Substitutions in a nanobody against a Pseudonocardia SsgA family regulator

The target, an SsgA family sporulation/cell division regulator from Pseudonocardia: MTENTKTDSVQQDMFAVLHGQETPLLTRWTYRADDPFAVMMSIARPSGRWIDWLISRDLVDEGLTAPAGIGDVRLTPFTDDEFDVLEVKIGDDEGFASLEFDRDLIERFLDATYEIVAAGAESTVIDVEAEIEKITNSCAG

The starting nanobody: QVQLVESGGGLVQAGGSLRLSCAASGFNFDDSVMYWYRQAPGKEREWVAAIQRPRVLTEYADSVKGRFTISRDNAKNTVYLQMNSLKPEDTAVYYCYVDRNGEYWGQGTQVTVSA

Computed backbone of the complex, before any changes:
């Protein structure tokens, strides 16, 4: 595996409202160019630990305009009286949690990720064998 | 360049009040969660409060709930911390913070609460 030292990333904190709760929950959304198909949603727990969820970037993008996902991660856009919302429903063996985000913030986060690795260009970042061949030929010459 | 500049610290008697300000620049302030942290001498830096908009969402550390209020003025790119009913235990350097493509801290402003 070729080590890629790229430090290109997008990271942004966002509050979620947990359905049925008054207190907002802190999350942290991260995108890294060296894992270009996924975003990470990290959820802060009261214990101080973070729980990480990897989510397809395409799935989040689809979820901005229509319900997306049928498994452990399901996204549903809707409009409250005052706010555009993205519901992110995440599940495990213990049940599902519904986290409500400001949909415009999620969209702006995705826009920032696309400035790093454009939609549809993800495979050009991870062509490890072609990159190894280029480096080997240049350095050996 | 992200810049965070705190002001408003000082010396106050227990039971008194102070209002801290943090002027922010170099990033999209409107979209960011803004934080206050504090660090007392010999202790680890600890979270105090956080705020997000456009729906105003706030959260506080248990030790300051009911006494401190975080607010923001997006037209001025400024975050405030209103601190009421101050206790000697609130003595610390108070820092403005944002995590937006990296962690950024202000220089801090000293708050000293005398008995």
């Amino acid at each position: 595996m070729t080590e890629n030292t790229k430090t290109d990333s997008v990271q942004q904190d966002m509050f979620a409202v947990l359905h049925g709760q008054e207190t907002p929950l802190l999350t942290r959304w991260t995108y890294r160019a060296d894992d270009p198909f996924a975003v990470m949603m990290s959820i802060a727990r009261p214990s101080g630990r973070w729980i990480d969820w990897l989510i397809s970037r395409d799935l989040v993008d689809e979820g901005l305009t229509a319900p997306a996902g049928i498994g452990d991660v399901r996204l549903t856009p809707f409009t409250d009286d005052e706010f555009d919302v993205l519901e992110v429903k995440i599940g495990d063996d213990e049940g599902f949690a519904s986290l409500e985000f400001d949909r415009d913030l999620i969209e702006r986060f995705l826009d920032a990720t696309y400035e790093i690795v454009a939609a549809g260009a993800e495979s050009t970042v991870i062509d490890v064998e072609a990159e190894i061949e280029k480096i080997t030929n240049s350095c050996a010459g | 360049q992200v810049q965070l500049v705190e002001s408003g610290g000082g010396l106050v008697q227990a039971g008194g009040s102070l209002r801290l300000s943090c002027a922010a620049s170099g990033f999209n302030f409107d979209d960011s969660v803004m934080y206050w942290y504090r660090q007392a001498p010999g202790k680890e830096r600890e979270w105090v409060a956080a705020i997000q908009r456009p729906r105003v969402l706030t959260e506080y550390a248990d030790s300051v709930k009911g006494r401190f209020t975080i607010s923001r003025d997006n037209a001025k790119n400024t975050v405030y911390l209103q601190m009421n009913s101050l206790k000697p235990e609130d003595t610390a350097v108070y820092y403005c913070y944002v995590d937006r493509n990296g962690e950024y801290w202000g220089q801090g402003t000293q708050v000293t609460v005398s008995a």

The site centred on the target's strand residues Q11 to V17, together with L26, R28, F83, D102 and the helical L105 and R108. All structures and binding effects here came from prediction, not laboratory testing. Numbering is sequential along each chain rather than by an antibody scheme. Substitutions are always in the binder, and the parent sequence means the best design up to that point.

Trial 1. T58M/N101Y changed a CDR2 residue that grazed target F15 and P24, and a CDR3 residue hydrogen bonded to the backbone of target Q11. The model suggested this might render the binder far less potent than the parent sequence. No reliable pose emerged, and neither substitution could be singled out.

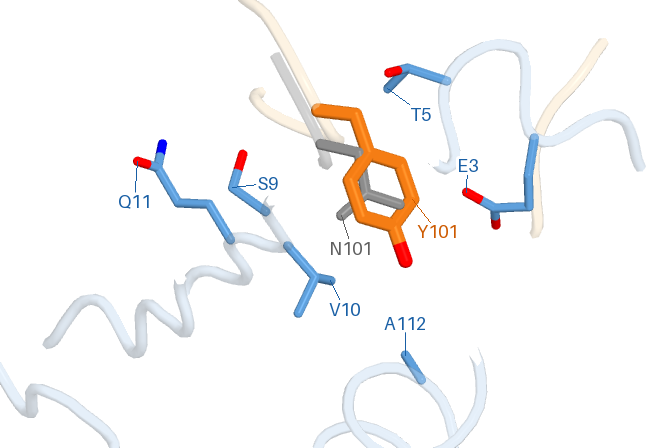
N101Y near target S9, V10 and Q11, with the old side chain gray, the new one orange and target residues blue. Each close-up shows one of several predicted models, with close polar atoms joined by dashes; the discussion ignores those that don't recur across predictions.

Trial 2. P54A replaced a CDR2 proline that rested against target D102. Predicted affinity decreased. Alanine made no lasting contact, and binder R53 now sat near the like-charged target R108. Losing the proline ring may have cost both packing and loop shape.

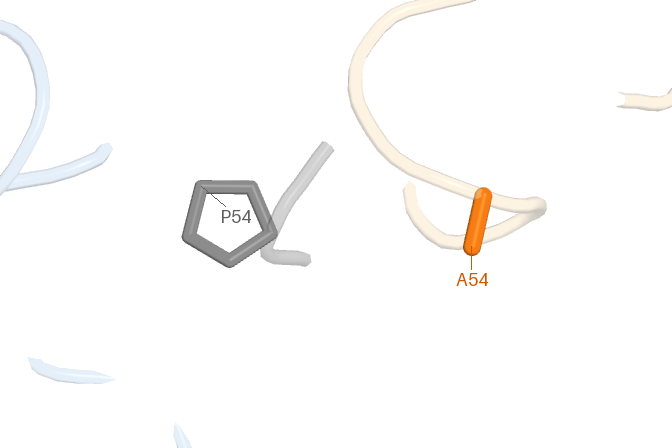
P54A, with the old binder laid onto the new pose and no target residue close enough to draw.

Trial 3. L57N/D99V removed a CDR2 leucine lying against target F15, V17 and P24, and a CDR3 aspartate that bonded to target Q11 and R28 while close to the acidic D13. The predicted result was a large loss of binding, with no trustworthy pose. Putting a polar group on a hydrophobic patch, removing polar bonds, or both could have been responsible.

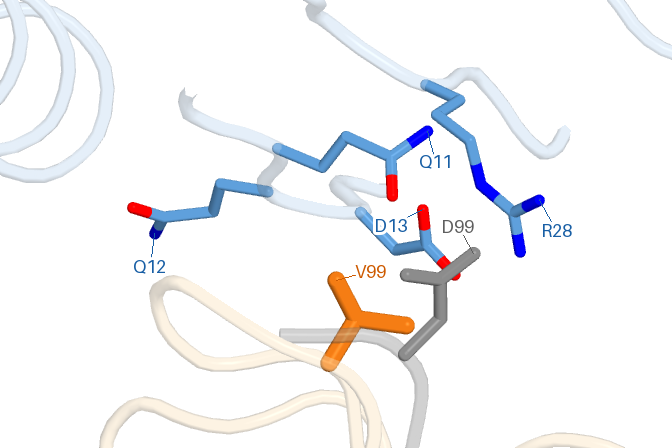
D99V among target Q11, Q12, D13 and R28.

Trial 4. D31M altered a CDR1 residue that formed a salt bridge with target R108, touched L105 and made a backbone hydrogen bond to Q12. In silico, affinity declined steeply, and the binder could not be placed with confidence. Methionine cannot pair with arginine's charge, a likely cause.

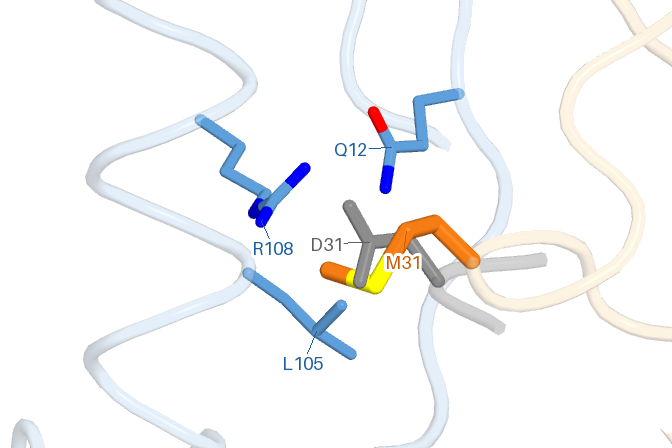
D31M beside target Q12, L105 and R108.

Trial 5. V33S/Y35V shrank two CDR1 residues: V33 had rested on target D13 and M14, while Y35 hydrogen bonded to D13 and touched L26. The modelled interaction lost much of its strength and had no dependable pose. The smaller pair probably left the strand poorly covered, though their separate effects were unknown.

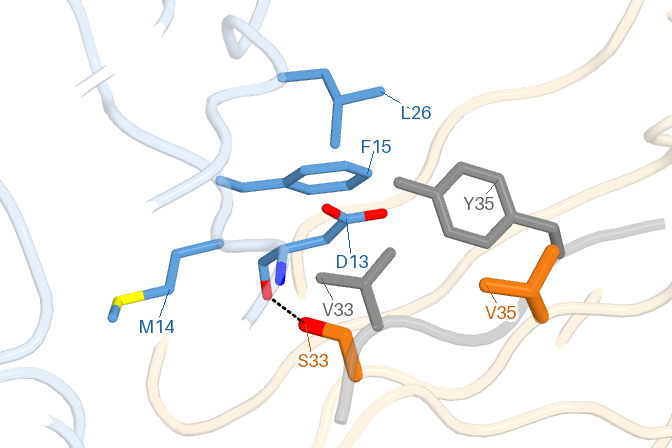
V33S/Y35V facing target D13, M14, F15 and L26.

Trial 6. P54V put a branched side chain in place of the proline next to target D102. By prediction, it rendered the binder much less potent. With no credible pose, contacts could not explain why valine fared so poorly.

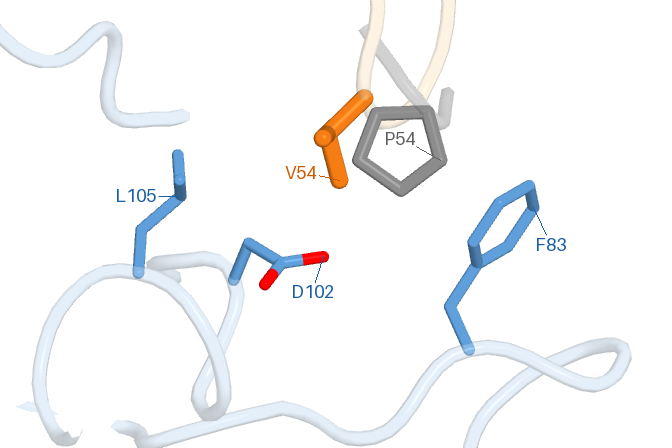
P54V near target F83, D102 and L105.

Trial 7. R55Y exchanged a CDR2 arginine that lay against target F83. Computed affinity fell below that of the parent sequence. Tyrosine touched both F83 and D102, but binder V33 lost contact with target M14. This part of the target is rich in acidic residues, so a positive charge may have been worth more than extra packing.

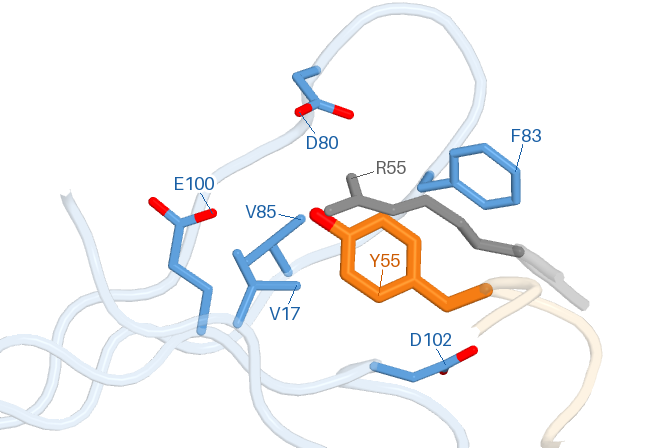
R55Y near target D80, F83, E100 and D102.

Trial 8. D31G removed the side chain that paired with target R108 and touched L105. A severe loss of binding was predicted, and the pose was uncertain. Since methionine and glycine both did badly, the missing carboxylate was a likelier explanation than size.

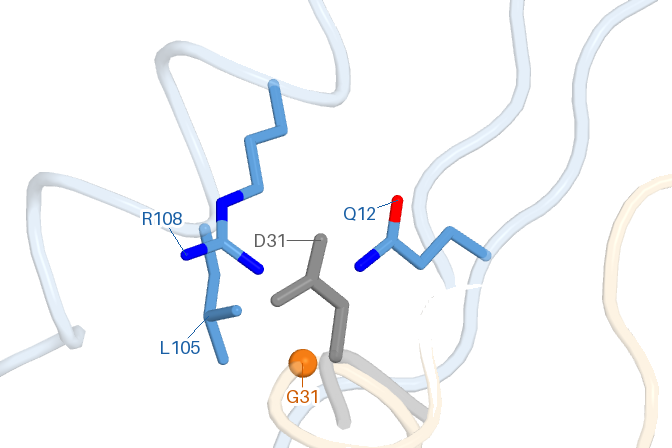
D31G beside target Q12, L105 and R108.

Trial 9. R53N replaced a CDR2 arginine that only brushed target L105. In silico, affinity improved, and this variant became the parent sequence. Asparagine was just as peripheral, and binder P54 lost its packing against target D102, so direct contacts did not explain the gain. Removing a positive charge from the neighbourhood of target R108 may have helped.

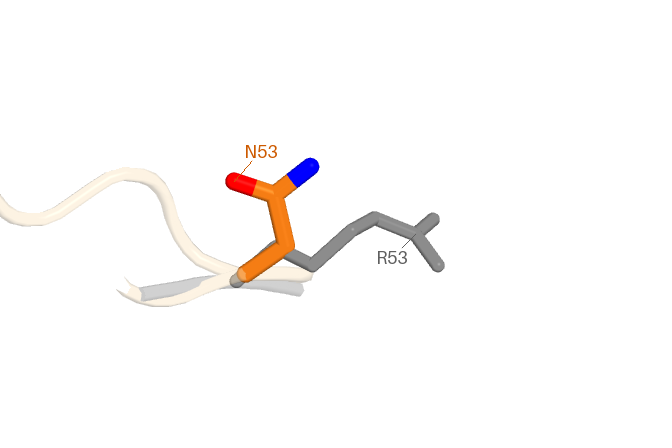
R53N, with no target residue close enough to draw.

Trial 10. V33R introduced a long, charged side chain where valine met target D13 and M14. The predicted interaction weakened greatly against the new parent sequence, leaving no reliable pose. Despite the nearby acid, arginine probably did not fit a space suited to valine.

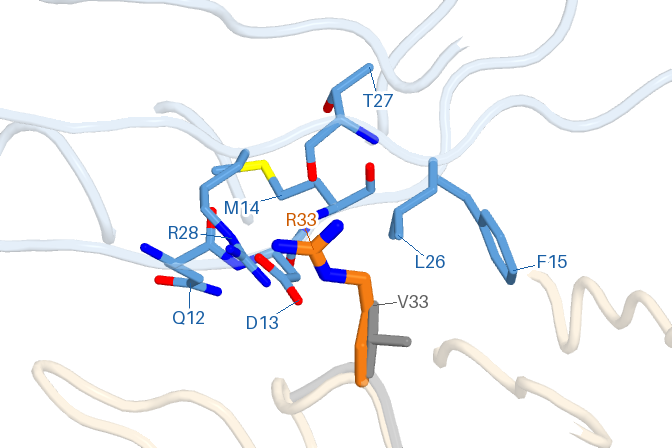
V33R laid onto the earlier design's pose, near target D13, M14, F15 and R28.

Trial 11. V33Y/E59V changed the same valine along with a CDR2 glutamate that leaned on target F15. The model indicated a far less potent binder and could not settle on a pose. Crowding at position 33 was plausible, but E59V could also have contributed.

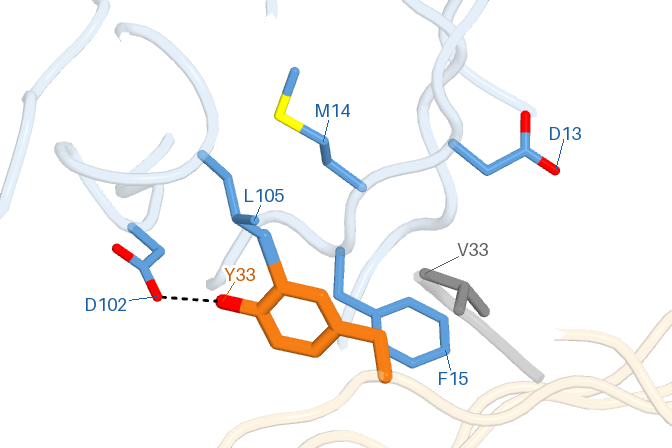
V33Y near target D13, M14 and F15.

Trial 12. E59M changed only the glutamate beside target F15. Predicted affinity was maintained, and the parent sequence stayed as it was. Methionine touched target F15 and P24, and binder V33 also reached F15. Apparently the charge was dispensable here, while the added hydrophobic contact brought no net benefit.

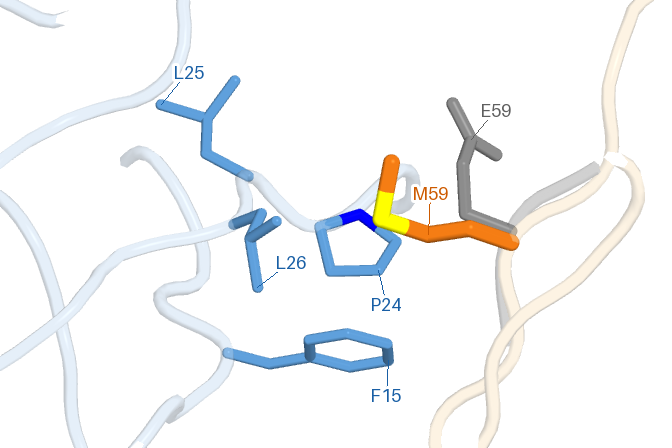
E59M beside target F15, P24 and L26.

Trial 13. R55L/D99L replaced the arginine on target F83 and the aspartate bonded to target Q11 and R28. The computed result was a large loss of binding. L55 still touched F83, and L99 lay against target Q11, Q12, D13 and R28, while binder R100 lost its contact with Q12. Leucine cannot hydrogen bond to those polar side chains, though the lost charge at 55 may also have mattered.

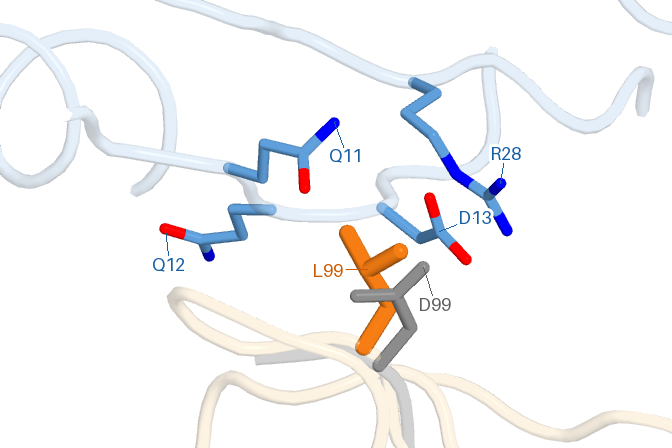
D99L among target Q11, Q12, D13 and R28.

Trial 14. Y35R/E59Y changed the tyrosine on target D13 and L26 and the glutamate on target F15. In silico, affinity declined sharply. R35 formed a salt bridge with D13 and still touched L26, but sat near the like-charged target R28. Y59 covered target F15, T23 and P24, and binder Y97 and E103 gained bonds to R28. Repulsion may have outweighed these additions, although neither substitution was tried alone.

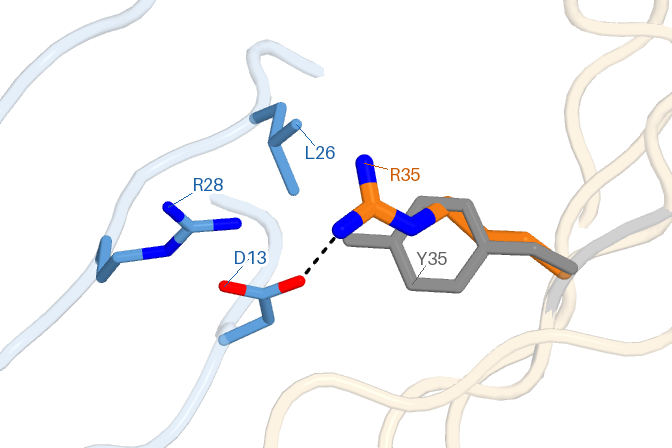
Y35R near target D13, L26 and R28.

Trial 15. D99N neutralized the aspartate that hydrogen bonded to target Q11 and paired with R28 while lying close to D13. The modelled interaction gained strength, and D99N joined R53N in the parent sequence. Asparagine gave up the salt bridge but hydrogen bonded to both Q11 and D13 and rested against R28. It likely relieved repulsion between the two acids while offering polar bonds that valine and leucine could not.

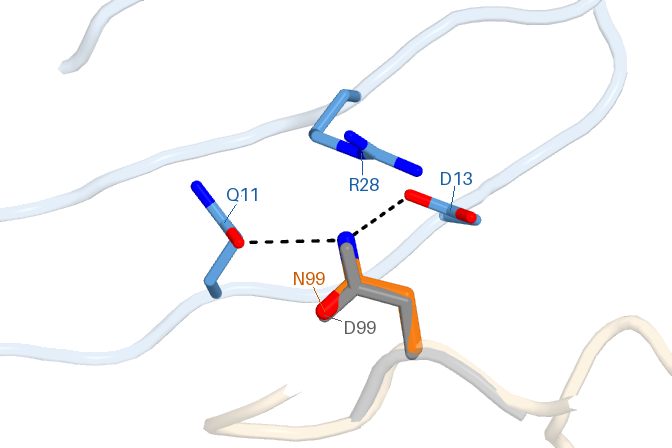
D99N among target Q11, D13 and R28.

Trial 16. P54F/V56N changed two CDR2 residues: the proline, by now only grazing target F83 and D102, and a valine without lasting target contact. The pair was predicted to render the binder more potent, and both were kept. F54 packed against target F83, F101 and D102, while N56 stayed clear. Binder R55 and E103 gained salt bridges to target E100 and R28, respectively. Binder R100 traded packing for a hydrogen bond to target Q12, and binder Q52 left target L105. Phenylalanine plausibly reached an aromatic patch that alanine and valine could not, but its effect was not separated from V56N.

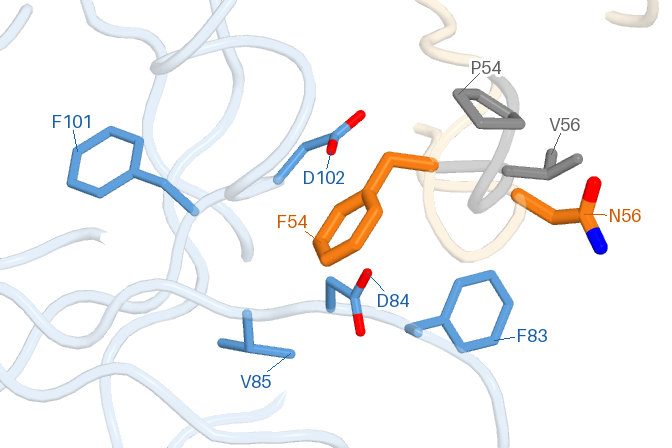
P54F/V56N near target F83, F101 and D102.

The best design overall carried R53N/P54F/V56N/D99N. It was predicted to bind far better than the starting nanobody, with a confidently modelled interface.

Its sequence: QVQLVESGGGLVQAGGSLRLSCAASGFNFDDSVMYWYRQAPGKEREWVAAIQNFRNLTEYADSVKGRFTISRDNAKNTVYLQMNSLKPEDTAVYYCYVNRNGEYWGQGTQVTVSA

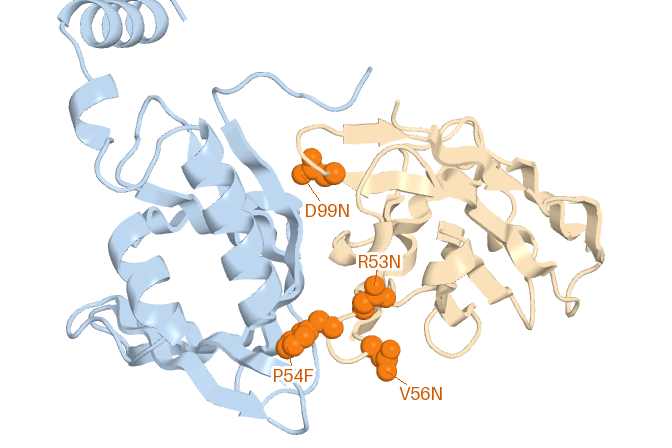
The final complex, with the target pale blue, the binder pale orange and side chains that differ from the start as orange spheres.

For this target, the predictions favored an acid at binder position 31 facing target R108, a compact valine at 33 over target D13 and M14, and tyrosine at 35 bonding to D13. Binder position 99 did best with a neutral amide among target Q11, D13 and R28, with binder N101 holding the Q11 backbone nearby, though N101 was never changed alone.

In CDR2, they favored asparagine over arginine at 53, phenylalanine at 54 against target F83 and F101 (seen only with N56), and arginine at 55, which finally paired with target D80 and E100. Binder A50, Q52, L57 and E59 surrounded target F15, and 59 tolerated methionine.

The predictions argued against removing the charge at binder 31 or 55, arginine at 33, and alanine or valine at 54. On the weaker evidence of paired substitutions, they also disfavored replacing Y35 or L57 and putting a hydrophobic residue at 99. Extra contacts did not reliably improve predicted binding, especially when they came at the cost of a polar partner or placed like charges together.